# Editing a nanobody against MCM7

Our target was avian MCM7 (Neognathae), possibly just one domain of it: ITDTHTGEALRLLEASRDSLKGDPEPSNRCPRPSEAIFGLLRELGGRGRQLPLPHALQVLGARGFTPGQVRAALAEYQALDVLQVNHNHITFI

We started from this 121-residue nanobody: QVQLVESGGGLVQAGGSLRLSCAASGYGIILYAIGWFRQAPGKEREGVAAMDLLTDTILYADSVKGRFTISRDKGKNTVYLQMDSLKPEDTATYYCAATRDFDGFHNFSHWGQGTQVTVSS

Computed backbone of the complex, before any changes:
């Protein structure tokens, strides 16, 4: 997977934020690690609802995200009811 | 909400063994590290062993290396502490605890009720 896909996901996230009514206060234009991680997870999952957890961890580790960053991102998005994590899968809601 | 239930404590003679269990459950529990802590009367609570459920990374306190082993069931979130070659100084209340921010024995915020381990000479 090339950096081109990551860069496009980041730009799309920024554009979506700007186009939404009631946007939160503008922040640093660089996505937080959690936002970058979620974008990659969504890309890896494609149209599917489930993504094998070992695969996700391998890909994210290869991209340089630490286990702590990955845990924080998964916890954040699970708390928002966007995904659920068990020992086998990440399930998108 | 994270729930932690310890079991397996008891009275054992020096040189003996015990196995503690921590049944961990709750929304997103796989994202936690589970640790064992102990506190003897009149002493500060100290970390014993911990395990990251997401990555299987393990940490031991120096005082128990080679004698205690932390492990878990595959596909479950029950964490075990096998305690071998027990000494009277291992006598304490043992607590299971959980954190989402695994950095040594710091930041553990969810705690079980504790189980007593008493090692007699």
């Amino acid at each position: 997977i090339t950096d081109t896909h990551t860069g496009e996901a980041l730009r799309l996230l920024e554009a979506s934020r700007d186009s939404l009514k009631g946007d939160p206060e503008p922040s640093n234009r660089c996505p937080r690690p959690s936002e970058a991680i979620f974008g990659l997870l969504r890309e890896l999952g494609g149209r599917g609802r489930q993504l094998p957890l070992p695969h996700a961890l391998q890909v994210l580790g290869a991209r340089g995200f630490t286990p702590g960053q990955v845990r924080a991102a998964l916890a954040e998005y699970q708390a928002l009811d966007v995904l659920q994590v068990n020992h086998n899968h990440i399930t998108f809601i | 909400q994270v729930q932690l239930v310890e079991s397996g404590g008891g009275l054992v003679q020096a040189g003996g063994s015990l196995r503690l269990s921590c049944a961990a459950s709750g929304y997103g529990i796989i994202l936690y590290a589970i640790g064992w802590f102990r506190q003897a009367p009149g002493k500060e609570r100290e970390g014993v062993a911990a395990m990251d459920l997401l990555t299987d990374t393990i940490l031991y306190a120096d005082s128990v290396k080679g004698r205690f082993t932390i492990s878990r069931d595959k596909g479950k979130n029950t964490v075990y502490l096998q305690m071998d070659s027990l000494k009277p100084e291992d006598t304490a209340t043992y607590y299971c605890a959980a954190t989402r921010d695994f950095d040594g024995f710091h930041n553990f915020s969810h705690w079980g009720q504790g189980t007593q381990v008493t090692v007699s000479s």

The site spanned the target's helical residues L53, L57, P67, R71, L74, A75, Q78 and A79, its strand residue V85, and its loop from N86 to N88. Numbering runs sequentially along each chain, without an antibody scheme. However plausible they look, all the structures and binding effects here were computed, never measured. Each round edited the reference, meaning the best design so far.

## Round 1: L54→I

We begin in the binder's CDR2, where L54 lay against the target's L53, L57 and R71. Once L54→I was in the sequence, predicted affinity was lower, and the reference stood.

The variant could not be placed reliably on the target. Isoleucine is as greasy as leucine but branches closer to the backbone, so shape may have mattered.

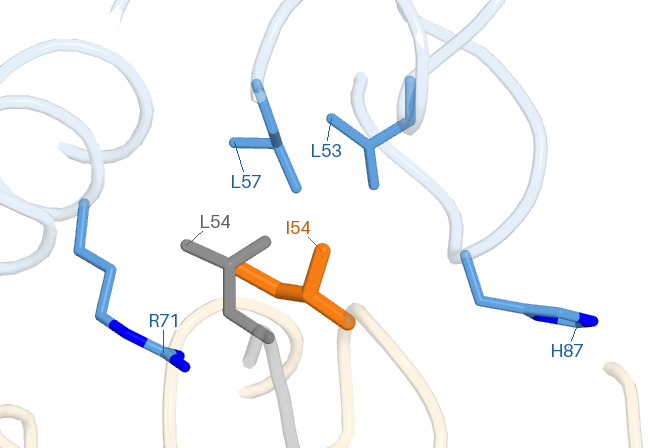
L54→I near target L53, L57, R71 and H87, with the old side chain gray, the new one orange and target residues blue. Only one of the repeated predictions is pictured each time, with dashes for its possible hydrogen bonds; the description keeps to bonds found in a majority of the models.

## Round 2: I30→P

Over in CDR1, the binder's I30 touched the target's V85, N86 and H87. I30→P was predicted to be an improvement, and it became the reference.

Proline kept V85 and N86 but let go of H87, and the binder's T55 left target P67. Since lost contacts hardly explain a gain, perhaps the ring held CDR1 in a useful shape.

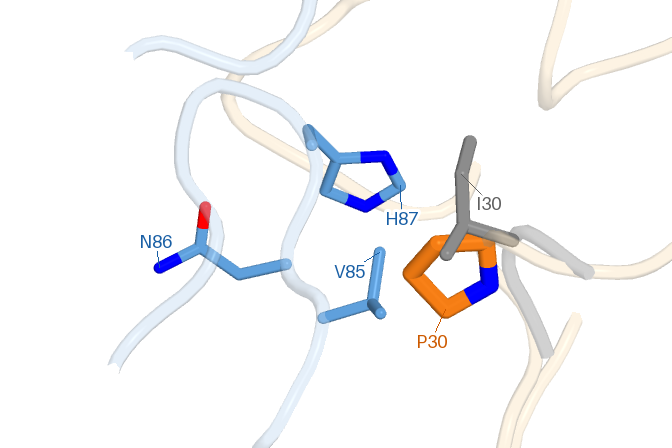
I30→P beside target V85, N86 and H87.

## Round 3: P30→L

That proline, resting on the target's V85 and N86, was next. As for P30→L, the binder ended up binding worse in the prediction, so proline stayed.

No dependable pose emerged. Both leucine and isoleucine had now trailed proline, suggesting that a compact, constrained residue mattered more than hydrophobic bulk.

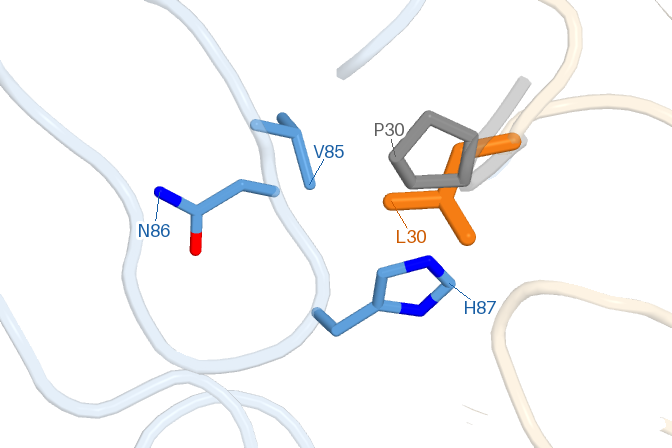
P30→L beside target V85, N86 and H87.

## Round 4: F102→W and N107→D

Neither F102 nor N107, both in the binder's CDR3, had a lasting hold on the target. Together, F102→W and N107→D probably impaired binding, as modelled, and were dropped.

The larger ring and the new acid made no regular contact either. The interface offered no explanation, and we cannot blame either edit alone.

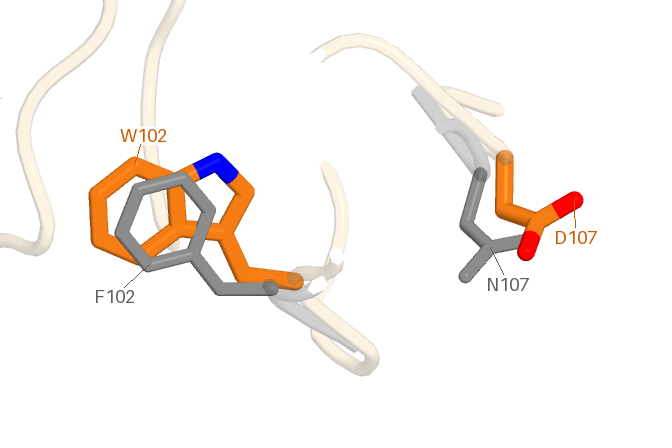
F102→W and N107→D, with no target residue close enough to draw.

## Round 5: Y27→F and D52→Y

The binder's Y27, in CDR1, lay on target Q78 and hydrogen-bonded to its backbone, while its D52, in CDR2, formed a salt bridge with target R71. Once Y27→F and D52→Y were in, predicted affinity was far lower, and the reference held.

The pose became uncertain. Phenylalanine lacks tyrosine's hydroxyl, and tyrosine lacks aspartate's charge, so two polar anchors may have gone at once. Their shares cannot be separated.

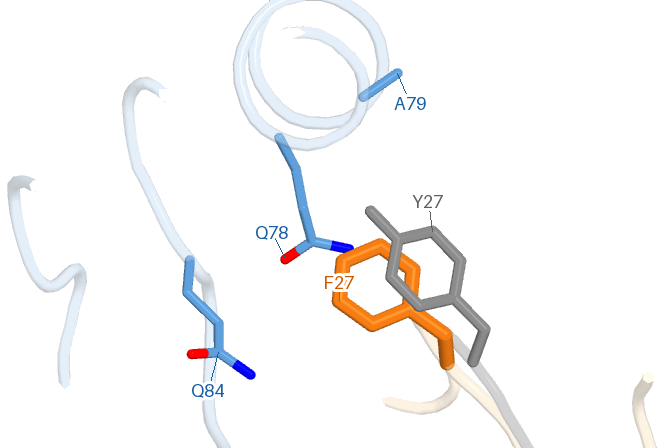
Y27→F near target Q78, A79 and Q84, with the variant laid onto the earlier design's pose.

## Round 6: Y27→T and R100→Y

Here Y27, with its hold on target Q78, changed alongside the binder's CDR3 residue R100, which only grazed target R71 and A75. Y27→T with R100→Y was likely a setback for predicted binding, and neither was kept.

Threonine merely brushed the target's Q78 and Q84, without the hydrogen bond, and the new tyrosine brushed its R71 and Q78. The binder's P30 and T55 regained target H87 and P67, respectively, while its L54 lost target L53. Threonine may have been too short to replace tyrosine, though the other edit could also have contributed.

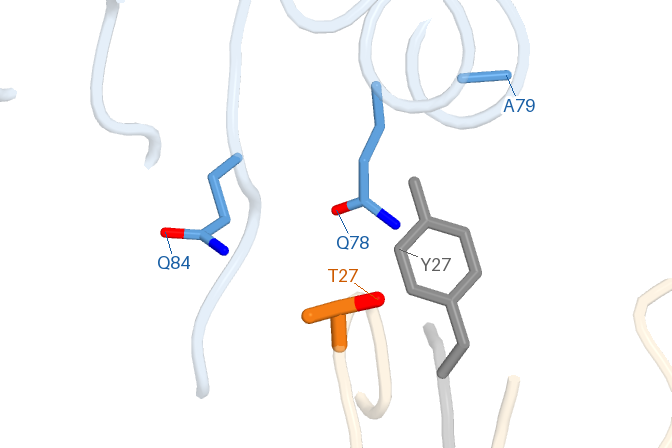
Y27→T near target Q78, A79 and Q84.

## Round 7: L54→G

Back in CDR2, the binder's L54 now sat against the target's L53, R71 and L74. As for L54→G, modelled binding ended up much worse, and leucine remained.

There was no trustworthy pose to inspect. Removing the side chain presumably left a hydrophobic patch uncovered and loosened the loop.

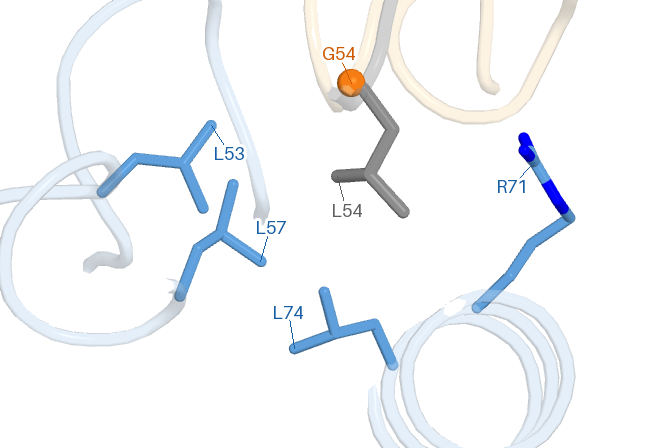
L54→G near target L53, L57, R71 and L74, with the variant laid onto the earlier design's pose.

## Round 8: L54→R

The same leucine, on target L53, R71 and L74, next gave way to a long, charged residue. L54→R probably impaired binding severely, by the prediction, and was discarded.

Again the placement was unreliable. A positive charge would plausibly be unwelcome among the target's leucines and beside its R71.

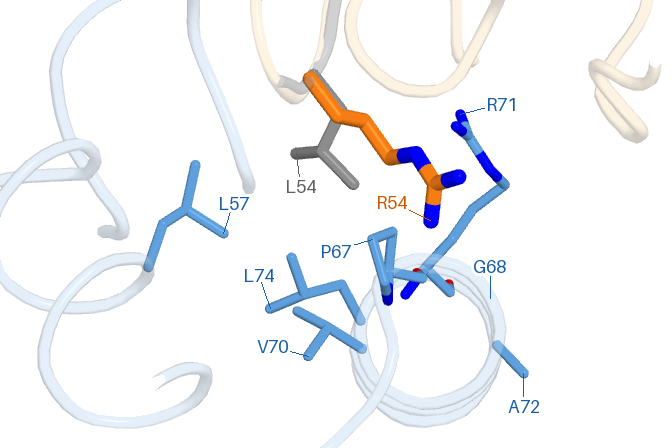
L54→R near target L57, P67, G68, V70, R71, A72 and L74, with the variant laid onto the earlier design's pose.

## Round 9: L54→M and F102→W

This round paired the binder's L54, still on target L53, R71 and L74, with its F102, which had no stable contact. Once L54→M and F102→W were in the sequence, predicted affinity was far higher, and both entered the reference.

Methionine settled against the target's P67 and R71, while tryptophan just skimmed R71. A flexible, unbranched, nonpolar chain may have fitted where isoleucine, glycine and arginine did not. But neither edit was tried alone, so the credit belongs to the pair.

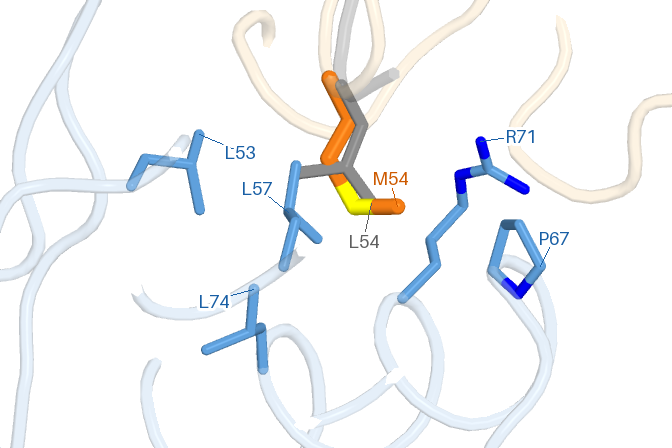
L54→M near target L53, L57, P67, R71 and L74.

## Round 10: G28→S and P30→S

In CDR1, the binder's G28 scarcely reached target Q78, and its P30 rested on target V85 and N86. G28→S with P30→S was predicted to be a setback, leaving the reference unchanged.

Yet new contacts appeared. Binder S28 hydrogen-bonded to target Q78, and S30 touched target N86 and bonded to the backbone of H87, which the binder's K74 also reached. Those gains may not have repaid the loss of the V85 contact, or of the loop geometry that glycine and proline allowed.

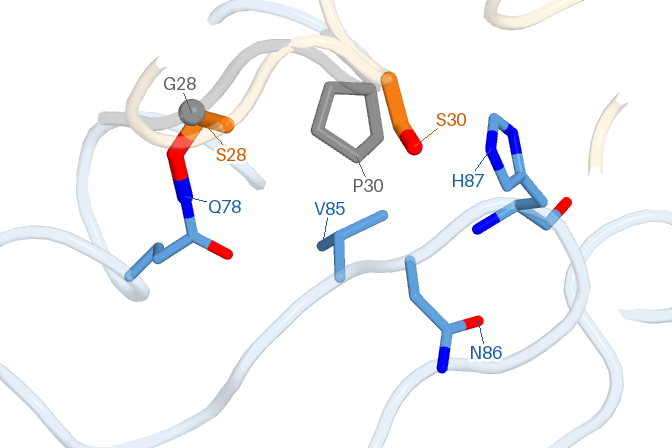
P30→S and G28→S near target Q78, V85, N86 and H87.

## Round 11: G28→P

Now G28, at the fringe of target Q78, changed alone. As for G28→P, the binder ended up with much worse predicted binding, so glycine stayed.

Proline hardly touched Q78 either, and the binder's Y27 even gained a hydrogen bond to that residue. The contacts did not explain the drop; perhaps the loop needed backbone angles that proline forbids.

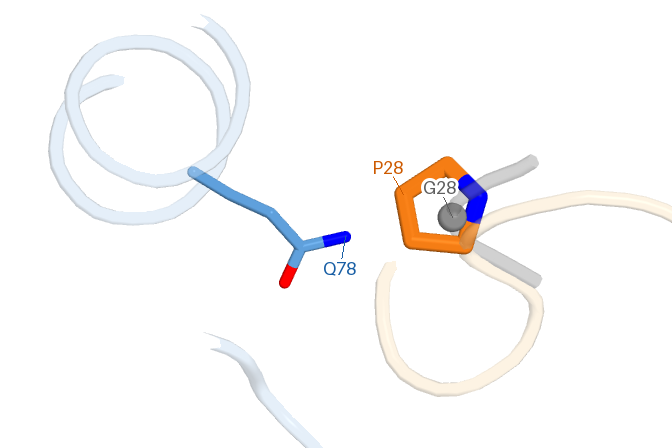
G28→P beside target Q78.

## Round 12: L31→D

The binder's L31, also in CDR1, lay on the target's L74, A75 and V85, with its backbone hydrogen-bonded to target R71. L31→D probably did great harm to binding, as computed, and was rejected.

No convincing pose remained. Even with R71 nearby, burying a carboxylate against three nonpolar residues would likely be costly.

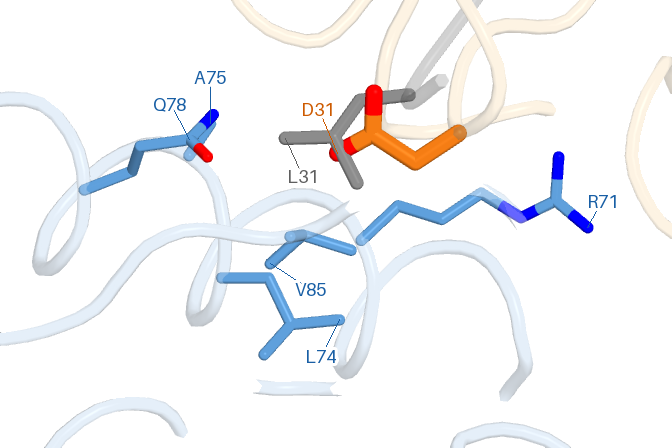
L31→D near target R71, L74, A75, Q78 and V85.

## Round 13: D56→G

The binder's D56 sat in CDR2 without any consistent target contact. Once D56→G was in, predicted affinity was about the same, and the reference kept its aspartate.

Glycine did not engage the target either, suggesting that this side chain contributed little.

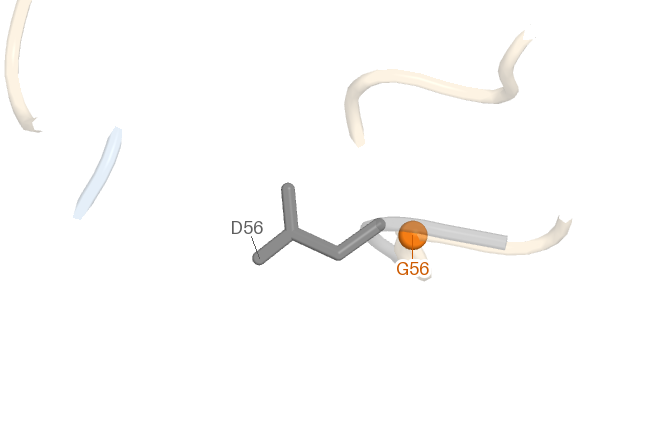
D56→G, with no target residue close enough to draw.

## Round 14: G28→T

We return to the binder's G28 and its faint touch on target Q78. G28→T was likely a major setback for predicted binding, and it was not retained.

Threonine also only grazed Q78, and the binder's Y27 lost its hydrogen bond to that residue's backbone. Every variant replacing G28 had fallen behind, consistent with a loop that needed glycine's freedom.

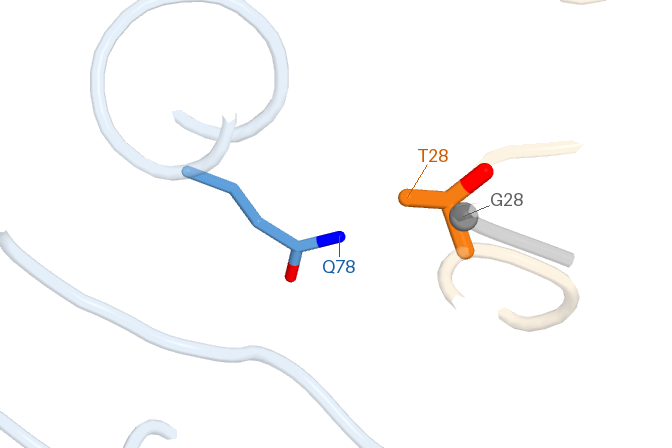
G28→T beside target Q78.

## Round 15: F108→Y

In CDR3, the binder's F108 made no sustained contact with the target. As for F108→Y, the binder ended up binding better in the prediction, and this became the reference.

Tyrosine stayed clear of the target too, so contacts cannot account for the gain. Its hydroxyl may have helped settle the nanobody's own loop.

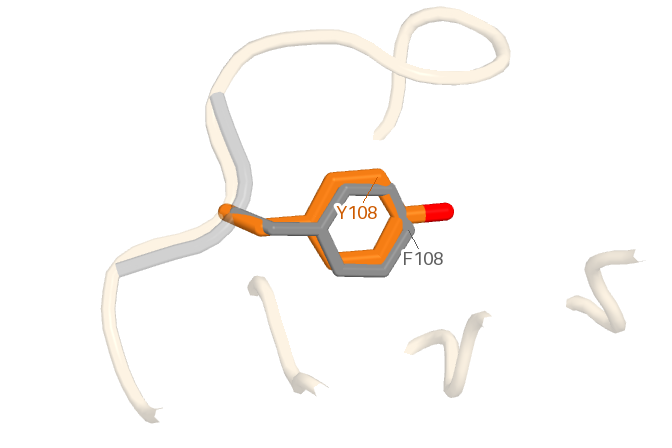
F108→Y, with no target residue close enough to draw.

## Round 16: L31→Q

The binder's L31 still covered target L74, A75 and V85 and made its backbone bond to target R71. L31→Q probably weakened binding sharply, according to the prediction, so leucine was kept.

The pose was again in doubt. Neutral glutamine fared poorly just as aspartate had, which points to polarity, beyond charge alone, as the likely problem.

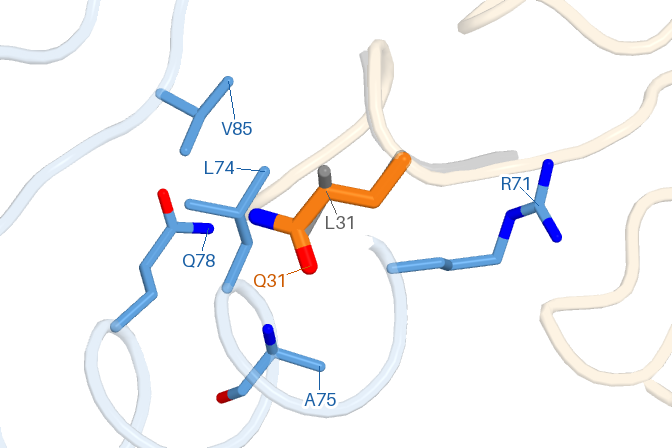
L31→Q near target R71, L74, A75, Q78 and V85.

## What the target wants

The best design came from round 15 and carried I30→P, L54→M, F102→W and F108→Y: QVQLVESGGGLVQAGGSLRLSCAASGYGIPLYAIGWFRQAPGKEREGVAAMDLMTDTILYADSVKGRFTISRDKGKNTVYLQMDSLKPEDTATYYCAATRDWDGFHNYSHWGQGTQVTVSS

It was predicted to bind far better than the start, with a confidently modelled interface.

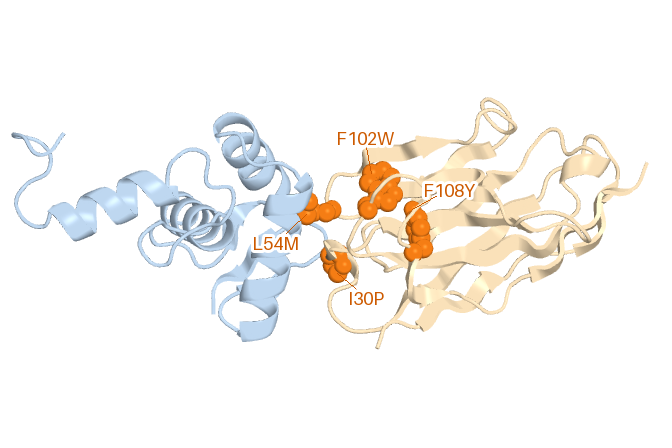
The whole final complex, with the target pale blue, the binder pale orange and side chains that differ from the start as orange spheres.

The predictions favored an interface carried by CDR1 and CDR2. In CDR1, that meant tyrosine at 27 to lie on target Q78 and bond to its backbone, glycine at 28, and proline at 30 against target V85 and N86. Leucine at 31 covered target L74, A75 and V85 while its backbone bonded to R71.

In CDR2, they favored aspartate at 52 pairing with target R71, and flexible, nonpolar methionine at 54 against target L57, P67 and R71. The evidence for binder positions 27 and 52, and for that methionine, came from paired edits. In CDR3, W102 arrived with the methionine, and Y108 helped without steady contact.

They disfavored polar residues at binder position 31, replacing G28 or P30, removing the anchors at 27 and 52 together, and isoleucine, glycine or arginine at 54. Extra hydrogen bonds alone were no guarantee of better predicted binding.